# Side-chain replacements in a minibinder against Hydra vulgaris 5-demethoxyubiquinone hydroxylase

Target sequence: MLAPLYRVTRLELSKPILYIQGRYFSLTFSNNQFKSNREQRKHEQHILSQILRVDHAGEMGADRIYAGQMAVLKDSEYGSVINKMWIQEKEHLKKFNELLPKYKIRPSALLPLWNVAGFVLGAGTALMGKEAAMACTIAVEEVIGQHYDSQLRELLTENPERYKELLEVLQKFRDDELEHMETGYHYDGEKAPFYQVLKSVIQFGCHGAIWLTKKV

Starting binder: MSKKYKFTKREKYIIIALSKVMIIIKLLVSLIIASKNPGVSLKDLLSFVEEDIEEMIEIYKDYIYEDDGPTIEDFLEESLKFVKKLKKKLD

Predicted complex (target, then binder):
Amino acid sequence: MLAPLYRVTRLELSKPILYIQGRYFSLTFSNNQFKSNREQRKHEQHILSQILRVDHAGEMGADRIYAGQMAVLKDSEYGSVINKMWIQEKEHLKKFNELLPKYKIRPSALLPLWNVAGFVLGAGTALMGKEAAMACTIAVEEVIGQHYDSQLRELLTENPERYKELLEVLQKFRDDELEHMETGYHYDGEKAPFYQVLKSVIQFGCHGAIWLTKKV
Amino acid sequence: MSKKYKFTKREKYIIIALSKVMIIIKLLVSLIIASKNPGVSLKDLLSFVEEDIEEMIEIYKDYIYEDDGPTIEDFLEESLKFVKKLKKKLD
Repeated sequence: MLAPLYRVTRLELSKPILYIQGRYFSLTFSNNQFKSNREQRKHEQHILSQILRVDHAGEMGADRIYAGQMAVLKDSEYGSVINKMWIQEKEHLKKFNELLPKYKIRPSALLPLWNVAGFVLGAGTALMGKEAAMACTIAVEEVIGQHYDSQLRELLTENPERYKELLEVLQKFRDDELEHMETGYHYDGEKAPFYQVLKSVIQFGCHGAIWLTKKV
Repeated sequence: MSKKYKFTKREKYIIIALSKVMIIIKLLVSLIIASKNPGVSLKDLLSFVEEDIEEMIEIYKDYIYEDDGPTIEDFLEESLKFVKKLKKKLD
């Protein structure tokens, strides 16, 4: 009834650990149990691949955005602000670079495309001016923060004890991204030329990249 | 009788990703140009992007697909609607 009853309908041996009545269910290692364990591992692998592949690509994209901004603004008063955020994104990316092989998950096939798109977006918005670079940070971090929130809710629904380490990582990184978004507001990102159009364009790109990275 | 080319799932999504990056880059370039040149209309620049998307829709309209997800044409139509919506924000 306790763990041995519940589990031992799996571990019954050659004679009966069977009990009954109910039921022991010997927690024996039957063919059905192997299928259930195999199906659960495939399900977990699918969840992990959907989360980690996307987050890895997103952090690499954010790293390239900040690299593009620095290519234009490093010698401005904004250079130190952008560099502080960029260092945090490098730490995030390093973490996901470690998690992908740990869980045997391939990176996205679209990584080279997001690498180029991120750099162009960062440099391009910085060429519009320092406020547009901050608008880019606002727009991207809002999407990434919302995406981390949705992943946290998914993992809490699936199995919070099983995913405890990943939940802690995602919660910390979401909070860091919200801090970056607040930095973008503090440095006048809303004063960017064509701010609402620029924000819409960037977020259309981010949502599409997330969706496509889940597919490829 | 000839068969239409059938895109695999991977081919389809790679083409969609390349098309999206192209569209985003053209929209960004339009924004950069308009922000630096007050005499240039962003609305006019976005109309050129619409024309490019319409040409791509024509290229991809006669294909079939391995999977039931969105087609390349479906994505391009969604992108066209998005650009038209951006233009309305400028009114």

The site on this mitochondrial enzyme was largely helical and hydrophobic, drawn from target residues Arg106 to Met128 and Pro193 to Val216. Helix 1 of the 91-residue binder lay along both stretches, supported by helix 3. Below, residues numbered above 100 belong to the target and all others to the binder. All structures and binding outcomes were computed, not measured.

## 1. Y13D, I25F and I64E

The predicted effect of these replacements was much weaker binding. In helix 1, Tyr13 had rested against target Trp211, Lys215 and Val216, whereas Asp13 held no steady contact. The binder changed pose, Phe25 met target Val116, and loop position 64 stayed unengaged. Losing the aromatic ring plausibly contributed. The starting binder remained the working design.

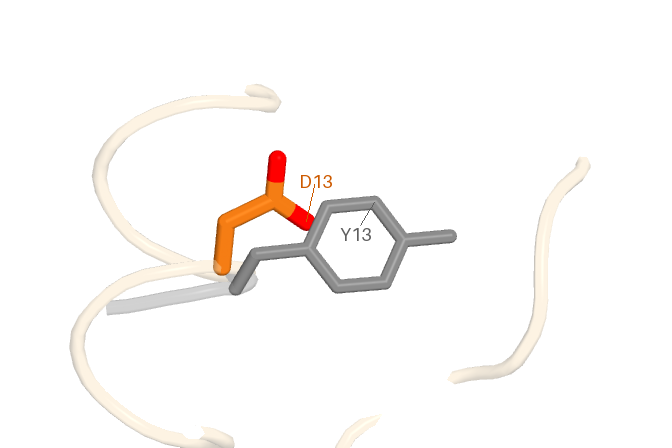
Y13D, with the old binder overlaid on the new pose, the old side chain gray and the new orange; target residues, blue elsewhere, are too distant to appear. In every panel, a dashed line is a polar contact in that particular model; the description keeps to bonds found in a majority of the models.

## 2. K36A and P70L

Introduced together, these replacements were predicted to be neutral and were not kept. Lys36 in helix 1 had hydrogen-bonded to the backbone of target Leu127, and loop residue Pro70 had touched Trp211. Both contacts vanished in a changed pose, which left the even outcome unexplained.

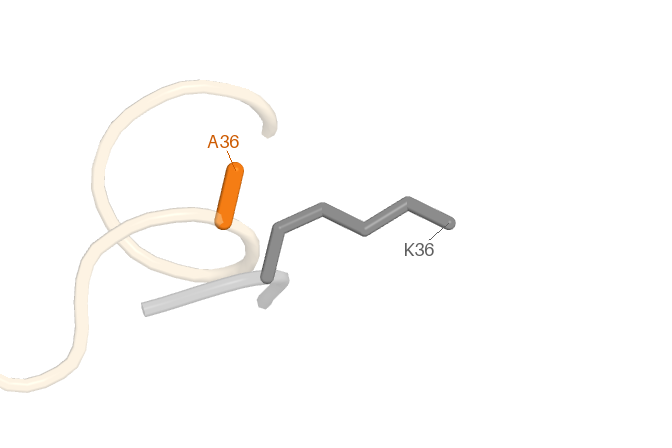
K36A, with the old binder overlaid on the new pose and no target residue nearby.

## 3. I25L, L42M and S79T

With these replacements applied, binding was predicted to be greatly reduced. Leu42 in helix 2 had leaned on target Phe194, but Met42 did not. Positions 25 and 79 lost their faint contacts with Val120 and Phe204, and binder Lys89 lost its hydrogen bond to Ser200. Several small losses may have added up.

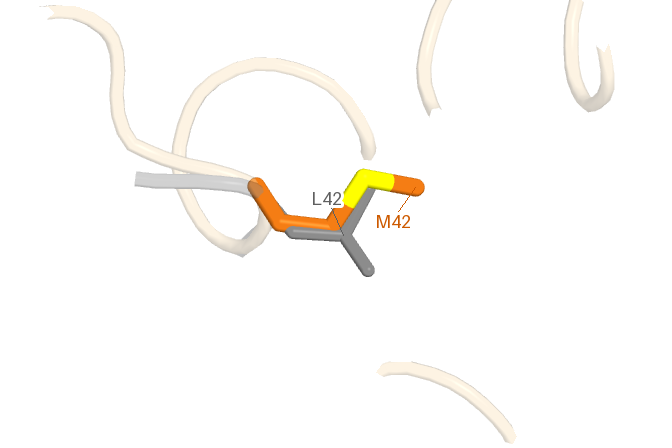
L42M, with the old binder overlaid on the new pose and no target residue nearby.

## 4. I16M and K20F

The predicted effect of this helix 1 pair was much stronger binding. Phe20 gave up the lysine's hydrogen bond to the backbone of target Phe204, still covered Phe204, Gly205 and Gly208, and added Leu212. Met16 kept Leu212 and reached Trp211, as binder Phe75 now did too. Glycines leave a shallow hollow on a helix, which may have suited a ring better than a charged amine. This variant became the working design.

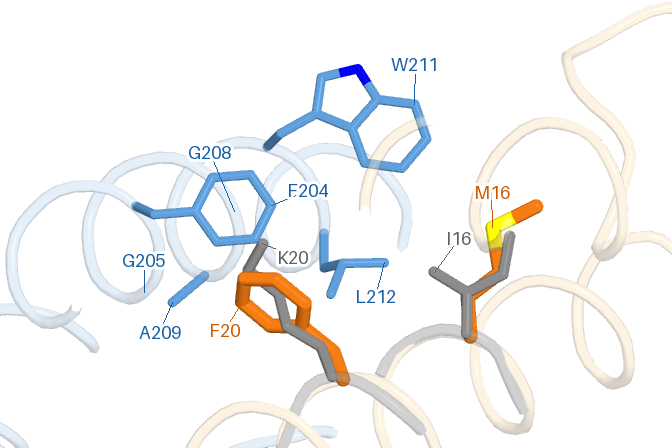
K20F and I16M with target Phe204, Gly205, Gly208, Trp211 and Leu212.

## 5. Y13E, A17G and A34L

Introduced into helix 1, these replacements were a large predicted setback. The original residues had touched the target's Trp211 patch, Leu110 and Phe194, respectively. The variant could not be placed reliably, so its contacts offered no explanation, although glycine generally destabilizes helices.

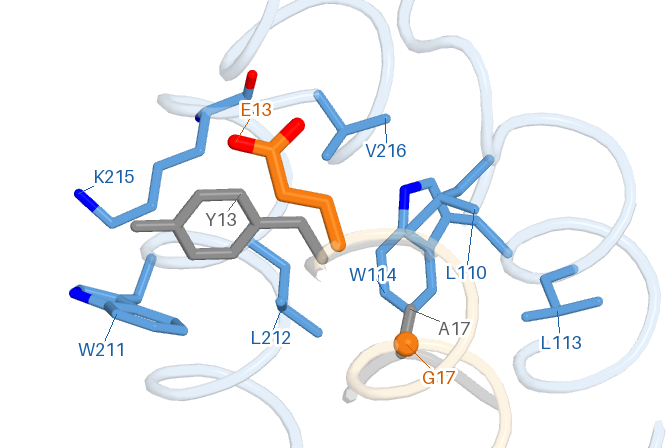
Y13E and A17G with target Leu110, Trp211, Lys215 and Val216.

## 6. A17M and S79Y

With this pair applied, modelled binding fell sharply. Ala17 had touched only target Leu110, while Met17 also reached Leu113 and Leu212, and Tyr79 in helix 3 settled against Phe204. However, binder Tyr13 lost Val216 and Leu18 lost Leu113, suggesting that the added bulk displaced neighbouring side chains.

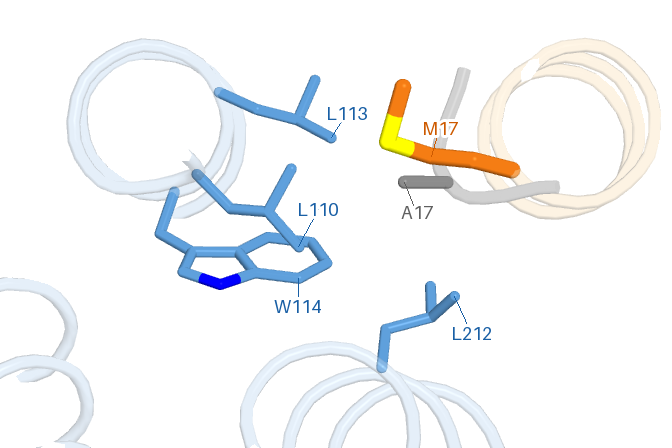
A17M with target Leu110, Leu113, Trp114 and Leu212.

## 7. F20M, A34K and P70R

These replacements were predicted to leave binding neither stronger nor weaker, and were not kept. The pose changed, and the three positions lost their respective contacts with the target's glycine hollow, Phe194 and Trp211. The contacts did not explain why this was tolerated.

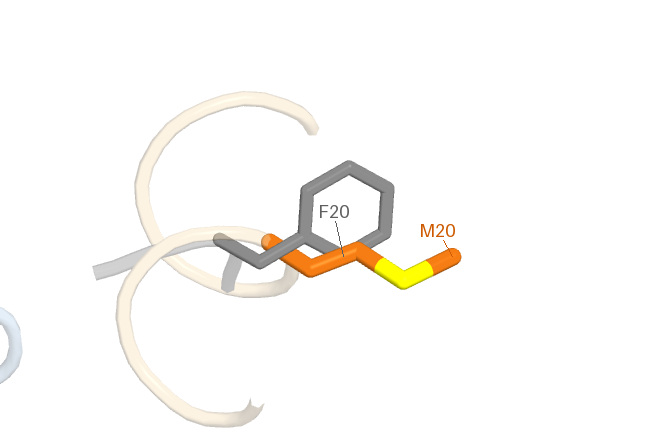
F20M, with the old binder overlaid on the new pose and no target residue nearby.

## 8. L18Q, E54K and K89L

Introduced into the working design, this set was a predicted improvement and was carried forward. In helix 3, Leu89 traded a hydrogen bond to target Ser200 for nonpolar contact with Val197, plausibly a better match for that hydrophobic surface. Gln18 only grazed Leu113, where leucine had packed, and position 54 in helix 2 stayed off the interface.

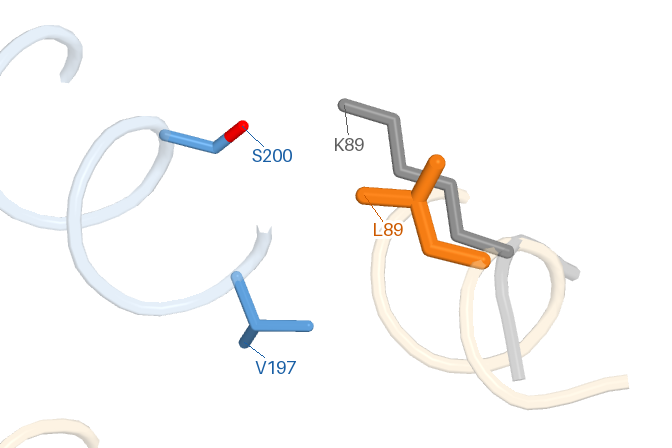
K89L with target Val197 and Ser200.

## 9. F20V and L90Q

With this pair applied, modelled binding was maintained. The smaller Val20 only brushed target Gly205 and Leu212, and Gln90 in helix 3 loosened the contact with Val197. New contacts from binder Tyr13, Ile14 and Ala17 may have compensated, so a ring at position 20 appeared dispensable here. Neither replacement was kept.

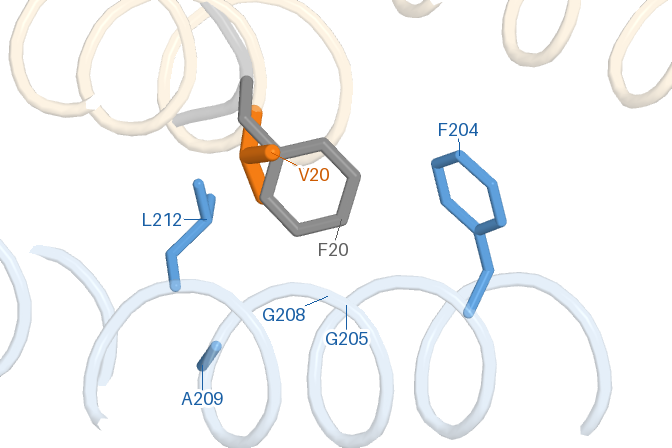
F20V with target Phe204, Gly205, Gly208 and Leu212.

## 10. R10L, Y13W and A17L

The computed effect of these helix 1 replacements was much weaker binding. Leu10 removed a positive charge near target Arg106, Trp13 exchanged Val216 for Leu212, and Leu17 met Leu113 instead of Leu110. Binder Met16 lost Leu212, and Val21 lost Trp114 and Ala117, as though the larger residues had propped the helix away.

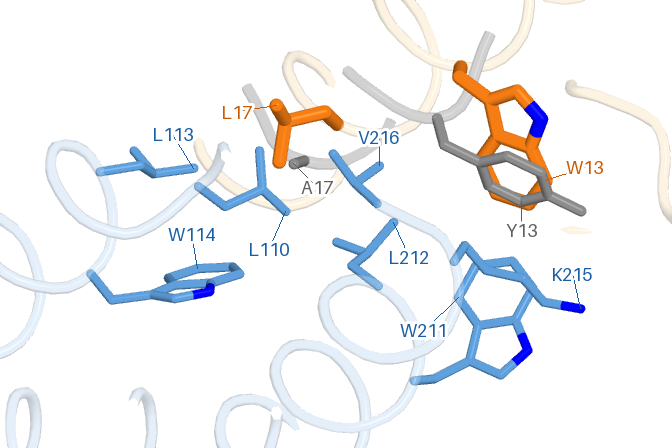
Y13W and A17L with target Leu110, Leu113, Trp211, Leu212 and Lys215.

## 11. Y13D, A17G and F20E

Introduced together, these replacements were a severe setback for predicted binding. Asp13 formed a salt bridge with target Lys215 but lost Trp211, and Gly17 made only glancing contacts. Glu20 hydrogen-bonded to the backbone of Ala209 but lost Phe204. The polar gains probably did not repay the lost packing and the placement of an acid on a nonpolar surface.

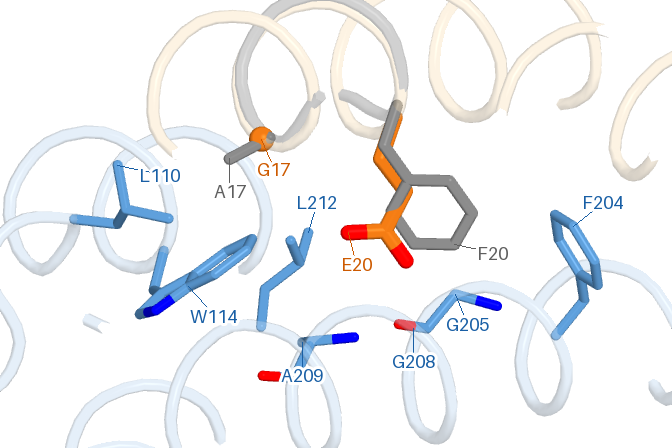
F20E and A17G with target Leu110, Phe204, Gly208, Ala209 and Leu212.

## 12. I24L and K36M

With this helix 1 pair applied, binding was expected to stay about the same. Leu24 kept target Gly205 but lost Phe204, while Met36 lay against Leu127 instead of hydrogen-bonding to its backbone. These exchanges seemed minor or offsetting, and neither was adopted.

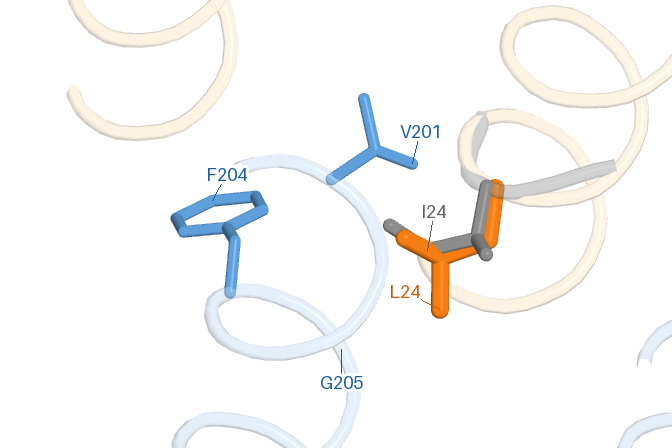
I24L with target Val201, Phe204 and Gly205.

## 13. F48G, S79E and K81N

These replacements had little predicted effect on binding. Glu79 rested on target Phe204, which serine had scarcely reached, but binder Leu31 lost Val201. Positions 48 in helix 2 and 81 in helix 3 had no steady target contact before or after. The working design stayed as it was.

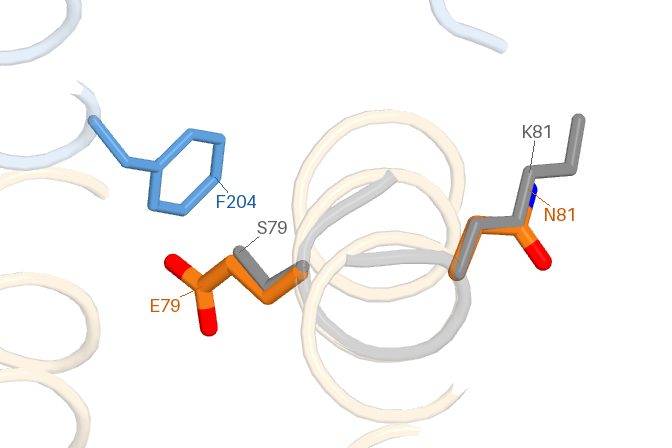
S79E and K81N with target Phe204.

## 14. A17L, F20V and L90I

Introduced into this binder, these replacements were a large predicted setback. Leu17 spread from target Leu110 to Leu113, Trp114 and Leu212, while Val20 retained only Leu212 and Ile90 merely grazed Val197. Binder Met16 and Val21 lost the same contacts as in variant 10. Because F20V had been tolerated in variant 9, crowding by Leu17 was the likelier cause.

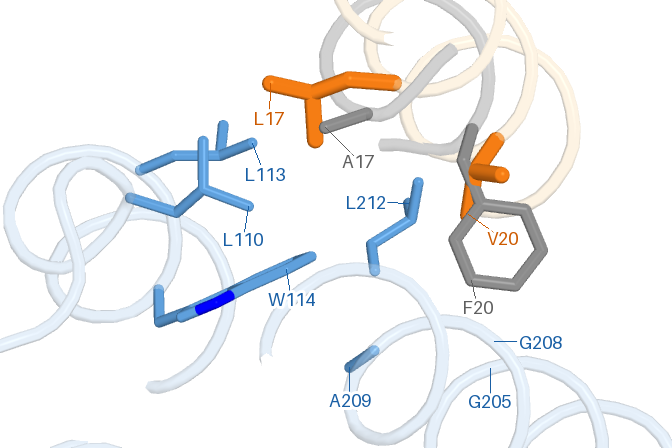
A17L and F20V with target Leu110, Leu113, Trp114 and Leu212.

## 15. T8S, F48E and S79N

With these replacements applied, binding was predicted to be enhanced, and all three entered the working design. Asn79 engaged target Phe204 more fully than serine had, while loop residue Ser8 and helix 2 residue Glu48 stayed off the interface. Binder Ile14 gained Val216 and Ile25 gained Val120, although Ile24 lost Phe204. Tyrosine and glutamate at position 79 had also reached Phe204 in variants that did not improve, so that contact alone did not explain the gain.

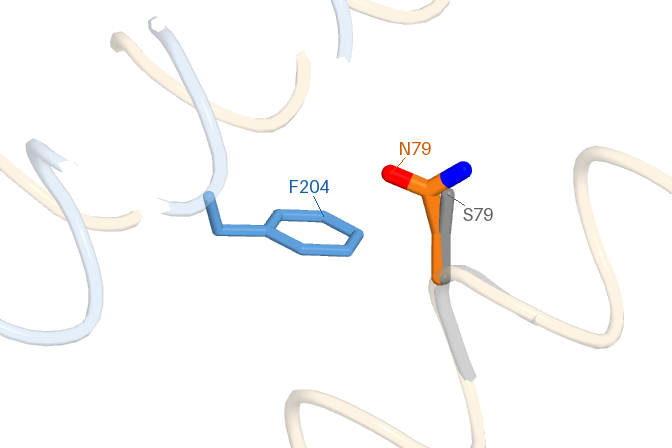
S79N with target Phe204.

## 16. Y13R, F20Y and E78T

The predicted effect of this set was weaker binding. Tyr20 kept the ring's contacts and added hydrogen bonds to the backbone of target Phe204, Gly205 and Gly208. Arg13 bonded to the backbone of Lys215, but lost Trp211 and brought like charges together, which may have outweighed the new bonds. Position 78 in helix 3 still only skimmed Phe204.

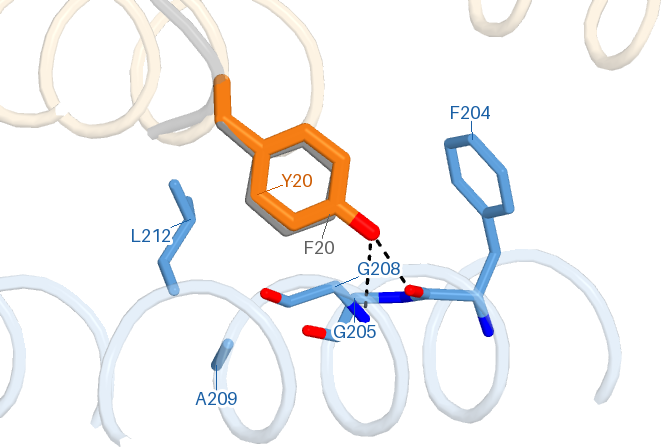
F20Y with target Phe204, Gly205, Gly208 and Leu212.

## Final design and target preferences

Variant 15 was the best design, combining T8S, I16M, L18Q, K20F, F48E, E54K, S79N and K89L. It was predicted to bind far better than the starting binder, with a confidently modelled interface.

Final sequence: MSKKYKFSKREKYIIMAQSFVMIIIKLLVSLIIASKNPGVSLKDLLSEVEEDIKEMIEIYKDYIYEDDGPTIEDFLEENLKFVKKLKKLLD

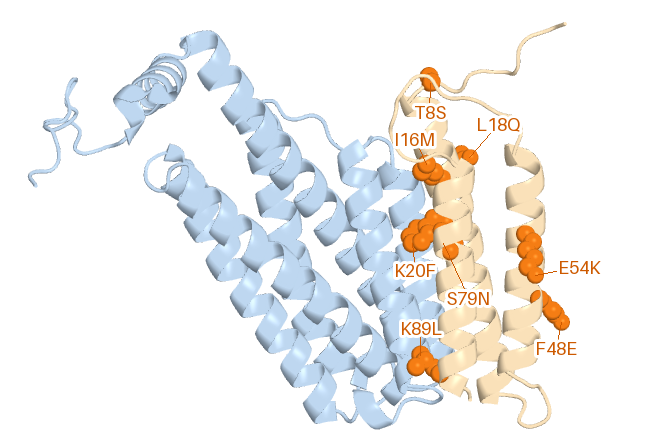
The final complex, with the target pale blue, the binder pale orange and the replaced side chains as orange spheres.

The predictions favored a continuous hydrophobic face on binder helix 1. Tyr13 and Met16 covered target Trp211, Phe20 lay over Gly205 and Gly208, and the aliphatic Val21, Leu28, Leu31 and Ile32 followed the target from Leu113 to Met128. On helix 3, nonpolar Phe82, Leu86, Leu89 and Leu90 covered the patch around target Val197 and Val201.

No replacement was tested alone, so individual preferences remained inferences. The predictions favored keeping tyrosine at binder position 13 and the small alanine at 17, since every variant that changed either fared worse. Position 20 accepted several nonpolar residues. The changes to avoid appeared to be charge at 13 or 20 and extra bulk or glycine at 17, even when they brought new hydrogen bonds, a salt bridge or more local packing.